The target is a DUF4145 domain-containing protein from Katanobacteria.

Target sequence: MFNFLKKLFGPGLFSTITKHNLTSAEEESIKIAWARVENYLSISSPSSLRQAVVEADKIFDKALKSLVKGETMGERLKNAKNLFRDYRDYQDVWEAHKIRNAIVHEDSYEAPYFVTKEAISKFKKGLSDIGISV

Starting minibinder sequence: SEELEKLLAKLRKALEMAKKVGIPEEFVEGAKADLKREKAEKGKISEKTVKALLDFVKSEVKKRNPGVDLN

In silico complex, binder last:
């Protein structure tokens, strides 16, 4: 069905991907911002761990906003599915995003260190899949 | 507390299943290290930490073994 409609109306009509590569300026901006994430993780206090996840999520979504359409990060992430090299990497970024949502929306949520470290690793691998090696 | 003991039992069971289905040892040891860290730093283990670790382990197991029920 989807491929039939693409043939009929062209790929632009049914594509939610706006471009396949970030510009050099976009890449550099993200790399600089990612250094802050690594610093928060190395500090490892509860507040720094929270900031590491929040900032990683924000940086990932900055890349998504440049590559795909969507009104929410959840929608953009769904629209970016085919940019990922591996379905597991896509699932992993969703799980990392859910941890960020728990941090923001649950008054008493506190992600343990290893859980936080894995969430950051998942965002980092996802960035690599969509074209940014940080 | 009774709720904490129930959560710890579930976490232990989830960690045992994780080992059986081939989850990397680093993940099992990482979850254990987080418990040790909280106990050392706060003098006790909170229900919230155990719940977060349980959710993490269940997710990693299910991702690799979609048919496994850990509830």
């Amino acid at each position: 069905m989807f491929n039939f409609l693409k043939k009929l109306f062209g790929p632009g009509l049914f594509s939610t991907i706006t471009k396949h590569n970030l510009t050099s300026a976009e890449e550099e901006s993200i790399k600089i911002a990612w250094a802050r994430v690594e610093n928060y993780l190395s500090i490892s206090s509860p507040s720094s761990l929270r900031q590491a996840v929040v900032e990683a999520d924000k940086i990932f979504d900055k890349a998504l906003k440049s590559l795909v359409k969507g009104e929410t990060m959840g929608e953009r992430l769904k629209n970016a599915k085919n940019l990922f090299r591996d379905y597991r990497d896509y699932q992993d970024v969703w799980e990392a995003h859910k941890i960020r949502n728990a941090i923001v929306h649950e008054d008493s949520y506190e992600a343990p260190y290893f859980v936080t470290k894995e969430a950051i690793s998942k965002f980092k691998k996802g960035l690599s899949d969509i074209g940014i090696s940080v | 507390s009774e709720e904490l003991e129930k959560l710890l039992a579930k976490l232990r069971k989830a960690l045992e299943m994780a080992k059986k289905v081939g989850i990397p040892e680093e993940f099992v040891e990482g979850a254990k290290a987080d418990l040790k860290r909280e106990k050392a730093e706060k003098g006790k283990i909170s229900e919230k930490t155990v719940k977060a670790l349980l959710d993490f382990v269940k997710s990693e197991v299910k991702k690799r073994n979609p048919g496994v029920d850990l509830n």

Every structure and effect described here is computed, and binding has not been measured.

Problem: Each candidate is compared with the template, the best binder so far, beginning with the starting design. What follows from changing the binder's F to A at position 56?

Solution: Predicted affinity falls sharply. In the template, F56 on helix 3 lies against the target's F114, V115 and E118. With alanine, the binder has no reliable placement, probably because a methyl group cannot cover the largely nonpolar surface that the ring covers.

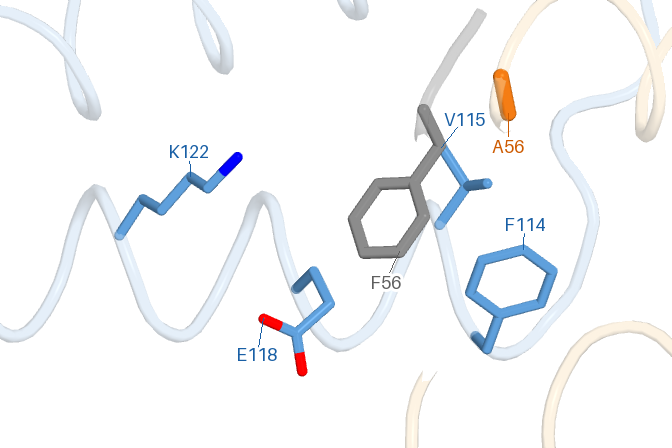
F to A at position 56, with the old side chain gray, the new one orange, and target F114, V115, E118 and K122 blue. Throughout, dashed lines are the polar contacts of just the one model drawn; a bond that most other predictions lack is treated as absent in the text.

Problem: How does a candidate fare with F to Y at position 27, K to I at 42 and A to I at 52?

Solution: It comes out far behind in the prediction, its placement uncertain. On helix 2, the template's F27 meets target F114 and E118, while K42 forms a salt bridge with target E110. Its A52, on helix 3, rests against target Y109 and P112. Isoleucine cannot make that bridge and may crowd position 52, but no single change can be blamed.

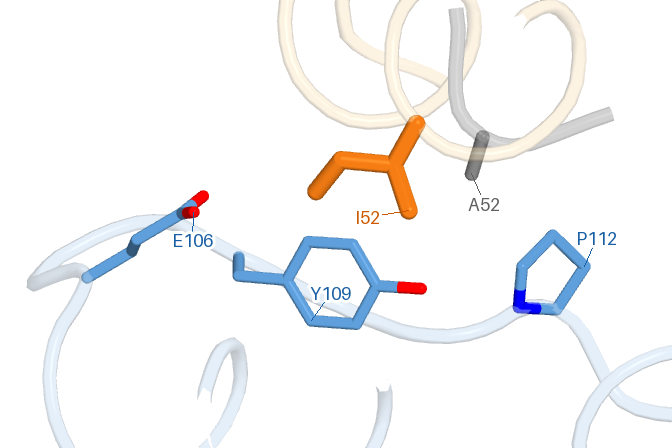
A to I at position 52, overlaid on the template's pose, with target E106, Y109 and P112.

Problem: What about G to A at position 30, A to V at 52 and E to W at 60?

Solution: The predicted effect is strongly negative, with no dependable binding mode. The binder's G30 on helix 2 only grazes target F114, and its E60 on helix 3 pairs with target K122, though near the acidic D92 and E95. All three changes add bulk and tryptophan forfeits the salt bridge; either could matter.

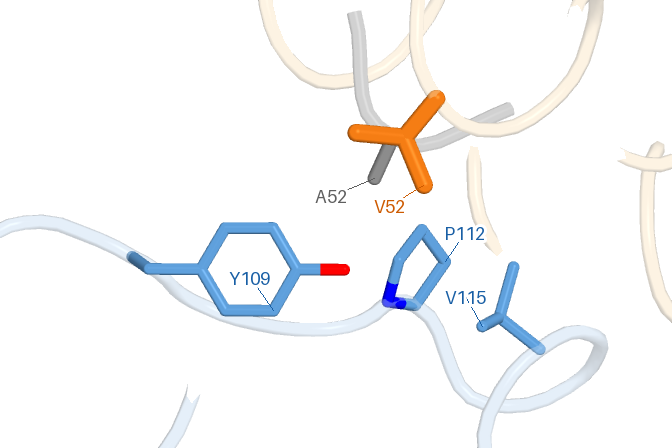
A to V at position 52, with target Y109, P112 and V115.

Problem: A candidate has E to M at position 26 and R to L at 37. What is the effect?

Solution: The pair is predicted to be very harmful, leaving the docking unresolved. Both sit on helix 2. Methionine removes a like charge near target E118, which would seem favorable, while leucine replaces an arginine lying against target Y113. Losing the arginine is a plausible but unseparated cause.

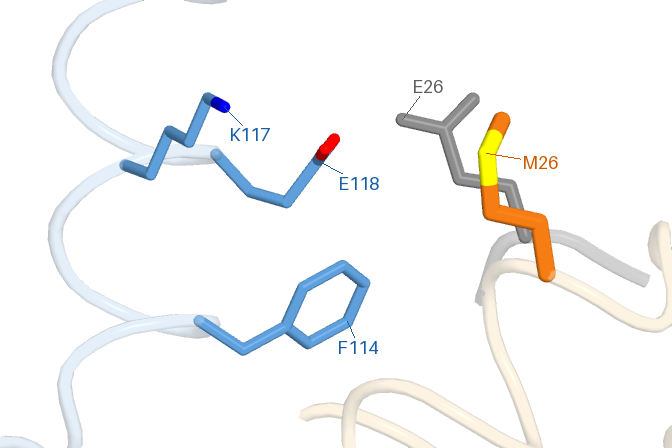
E to M at position 26, with target F114, K117 and E118.

Problem: How does D to G at position 34 compare with the template?

Solution: Predicted affinity drops steeply. The binder's D34, on helix 2, nestles against target P112, Y113 and F114 and hydrogen-bonds to the F114 backbone. Glycine offers no side chain for that bond and can loosen a helix, which may explain why no clear pose emerges.

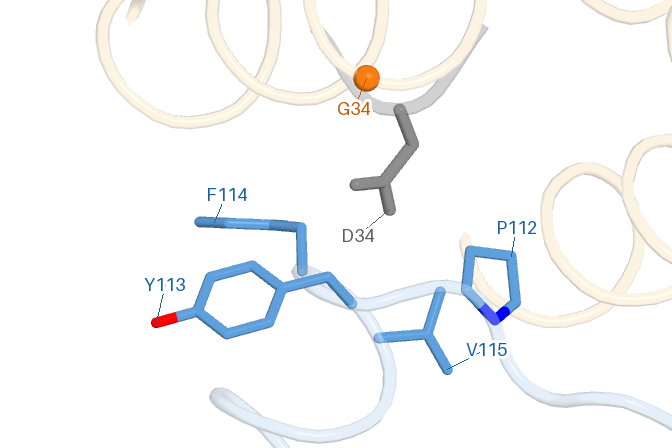
D to G at position 34, overlaid on the template's pose, with target P112 through V115.

Problem: What results from E to Q at position 26, F to K at 27 and G to F at 30?

Solution: This candidate lands far behind in the prediction and lacks a trustworthy pose. Glutamine removes the charge near target E118, but lysine puts a charge where a ring meets target F114, and phenylalanine may not fit in glycine's space. Their separate effects are unknown.

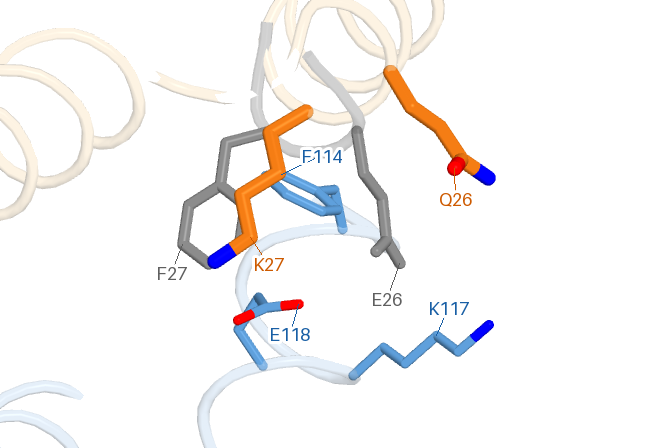
F to K at position 27 and E to Q at 26, with target F114, K117 and E118.

Problem: How do D to A at position 34, F to V at 56 and R to T at 64 perform together?

Solution: Their predicted effect is heavily negative, and the binder's location becomes doubtful. Threonine removes a helix 3 charge near target R88. However, the candidate also gives up the D34 hydrogen bond and the F56 ring, and losing either residue alone has already proved costly in the prediction.

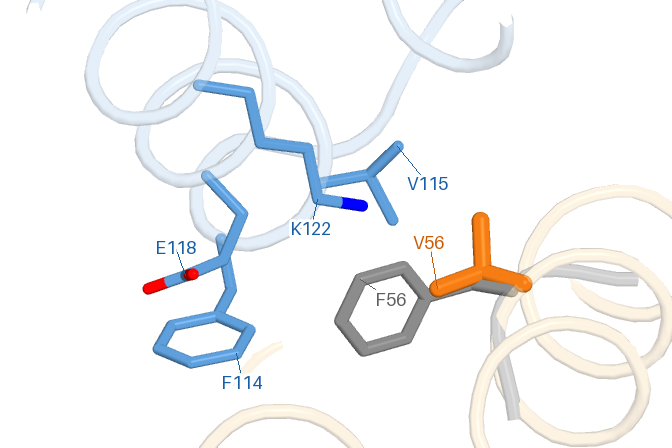
F to V at position 56, overlaid on the template's pose, with target F114, V115, E118 and K122.

Problem: What happens with F to I at position 27, K to R at 48 and E to W at 60?

Solution: Predicted affinity falls a long way, with no convincing placement. Position 27 stays hydrophobic, and position 48, on helix 3 beside target S108, stays positive. Tryptophan again removes the bridge to target K122, making it a suspect, though it is not tested alone.

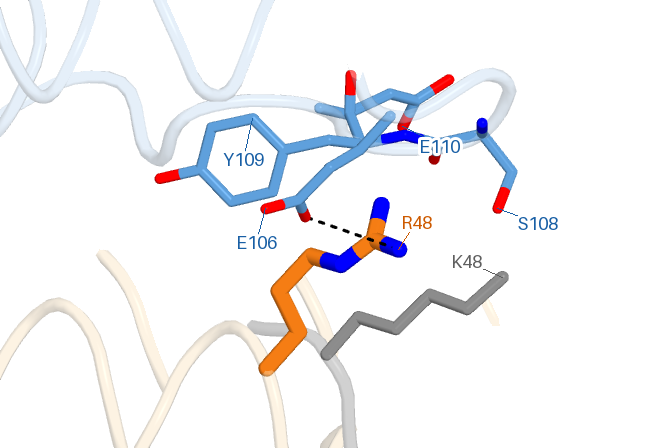
K to R at position 48, with target E106, S108, Y109 and E110.

Problem: What does T to V at position 49 do?

Solution: The change is predicted to be helpful, and this candidate becomes the template. Threonine on helix 3 merely brushes target P112, whereas valine settles against both P112 and E110, although the binder's A52 loses its P112 contact. Exchanging a hydroxyl for a methyl keeps the shape and probably suits the nonpolar proline ring better.

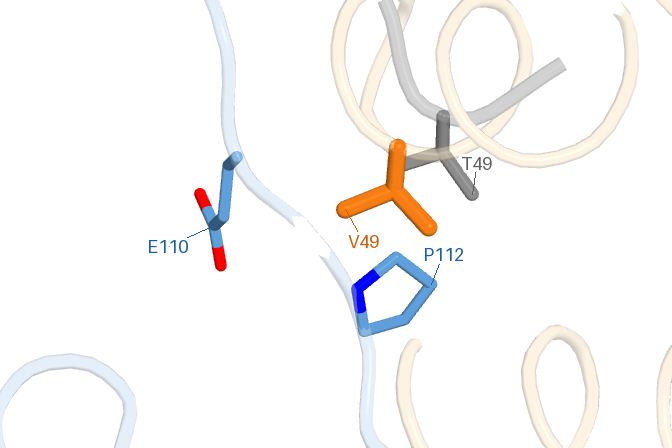
T to V at position 49, with target E110 and P112.

Problem: How does R to I at position 37 fare?

Solution: It is predicted to be severely harmful, and the pose becomes unreliable. Arginine's long chain and flat, charged tip can lie along an aromatic ring such as target Y113. Isoleucine, like the earlier leucine, is shorter and uncharged, so hydrophobicity alone seems a poor substitute.

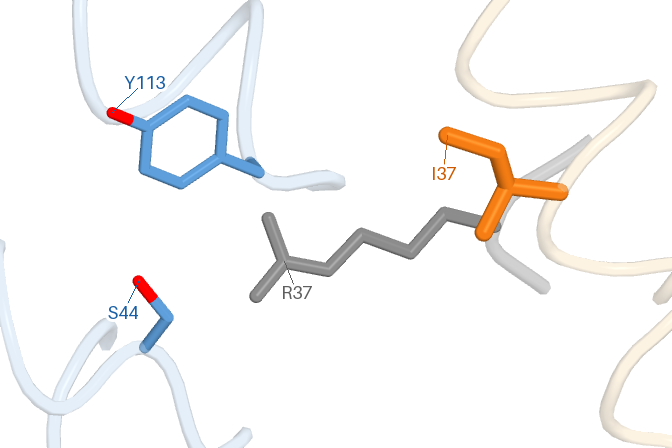
R to I at position 37, with target S44 and Y113.

Problem: What is the effect of E to D at position 38 with S to A at 59?

Solution: The candidate comes out ahead in the prediction, and both changes enter the template. On helix 2, E38 sits near the like-charged target E110, while the shorter aspartate makes no consistent contact here. On helix 3, serine and alanine alike only skim target E95. Reduced repulsion or alanine's preference for helices could contribute, but neither is isolated.

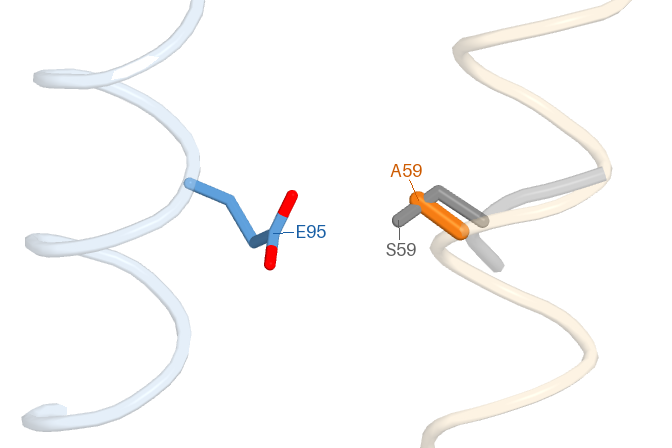
S to A at position 59, with target E95.

Problem: What follows from F to I at position 27, S to T at 46 and K to E at 48?

Solution: Predicted affinity rises, and all three are carried forward. I27 keeps the contact with target F114, E48 keeps that with target S108, and loop position 46 has no lasting target contact either way. Elsewhere, the binder's F56 and K63 lose touch with target I99 and Q91, respectively. These contacts do not explain the gain.

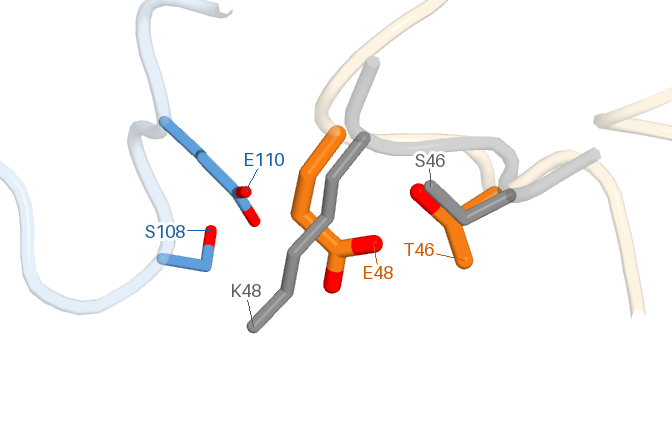
K to E at position 48 and S to T at 46, with target S108 and E110.

Problem: How does D to K at position 34 compare?

Solution: It trails far behind in the prediction, without a credible pose. In this template, D34 hydrogen-bonds to the backbone of target Y113, F114 and V115. Aspartate suits the exposed NH groups at the start of a helix, and lysine, like glycine and alanine, has no side-chain acceptor to offer them.

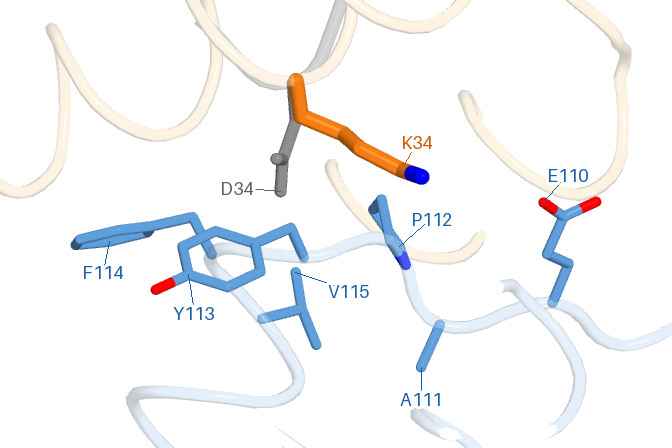
D to K at position 34, overlaid on the template's pose, with target E110 through V115.

Problem: What about E to R at position 48?

Solution: The change is predicted to be harmless but no improvement, so the template keeps E48. Arginine retains the contact with target S108 and adds a hydrogen bond to its backbone. Since opposite charges fare about equally, charge seems to matter little here.

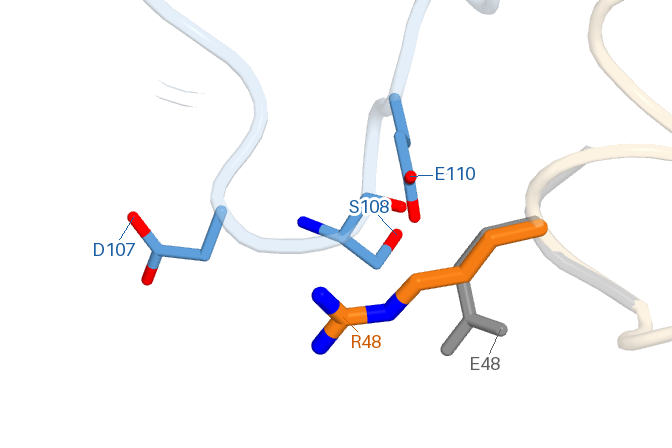
E to R at position 48, with target D107, S108 and E110.

Problem: How does a candidate do with I to T at position 27, G to D at 30 and E to Y at 60?

Solution: The predicted effect is strongly negative, and its docking is uncertain. Threonine and aspartate bring polar groups toward the ring of target F114, while tyrosine removes the bridge to target K122. Any of these could be responsible.

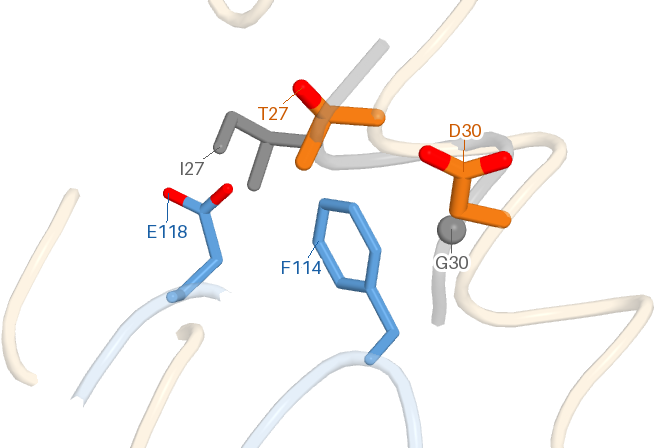
I to T at position 27 and G to D at 30, overlaid on the template's pose, with target F114 and E118.

Problem: What does E to W at position 48 do?

Solution: Predicted affinity falls, and the template stands. Tryptophan extends the contact from target S108 to E106 and Y109, yet touching more brings no benefit. This largely polar patch may suit flexible, charged side chains better than a bulky ring.

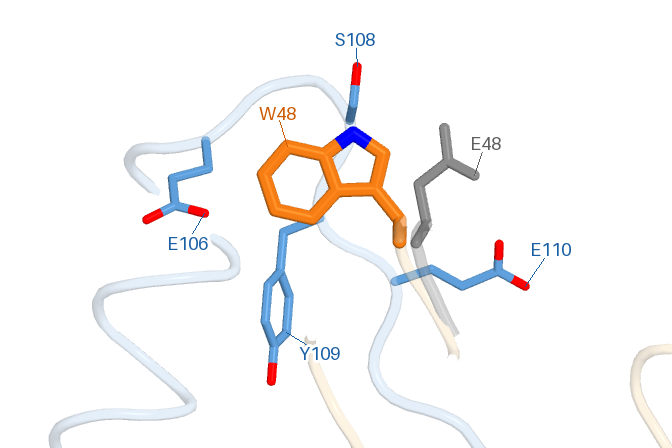
E to W at position 48, with target E106, S108, Y109 and E110.

Problem: What results from E to F at position 26 and E to I at 60?

Solution: The pair is predicted to be very harmful, and the binder adopts a different pose. E26 only grazes target F114, whereas F26 lies among target D92, E95, E118 and K122. I60 loses the K122 bridge and faintly contacts target I99 and A102. The new hydrophobic side chains may encourage this poorer arrangement.

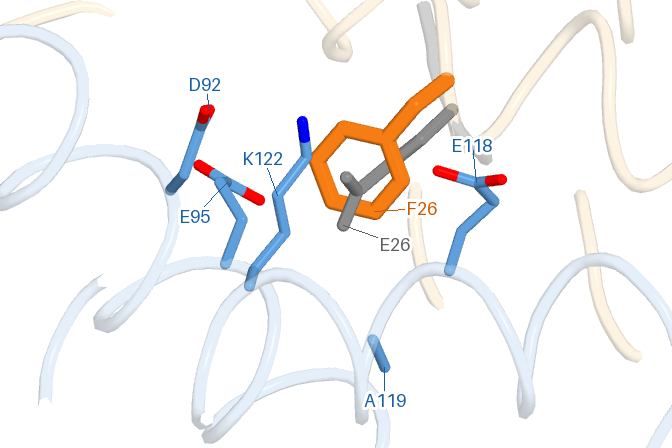
E to F at position 26, with the two binders overlaid, beside target D92, E95, E118, A119 and K122.

The best design is the last template, which comes out far ahead of the start in the prediction, with a confidently modelled interface. It carries I27, D38, T46, E48, V49 and A59.

Final sequence: SEELEKLLAKLRKALEMAKKVGIPEEIVEGAKADLKRDKAEKGKITEEVVKALLDFVKAEVKKRNPGVDLN

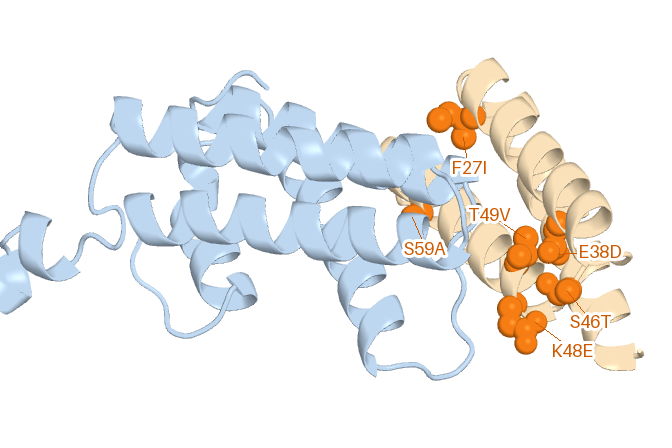
The final complex, with the target pale blue, the binder pale orange and side chains that differ from the start as orange spheres.

The predictions favor a binder built around target P112 through V115. Binder position 34 needs aspartate's hydrogen bonds to the backbone there, 56 a large ring against F114, V115 and E118, and 37 arginine along Y113. Nonpolar residues complete the patch: valine at 49 and leucine at 53 against target P112, and isoleucine or phenylalanine at 27 against target F114.

On evidence from combined changes only, the predictions also favor keeping binder positions 30 and 52 small and retaining the salt bridges from K42 and E60 to target E110 and K122. The binder's K63 makes another with target D92. Position 48 accepts either charge but disfavors tryptophan. Avoid stripping the side chains at 34, 37 or 56, and do not assume that extra bulk or the removal of a like charge will help: even the final model keeps binder D38 near target E110 and binder R64 near target R88.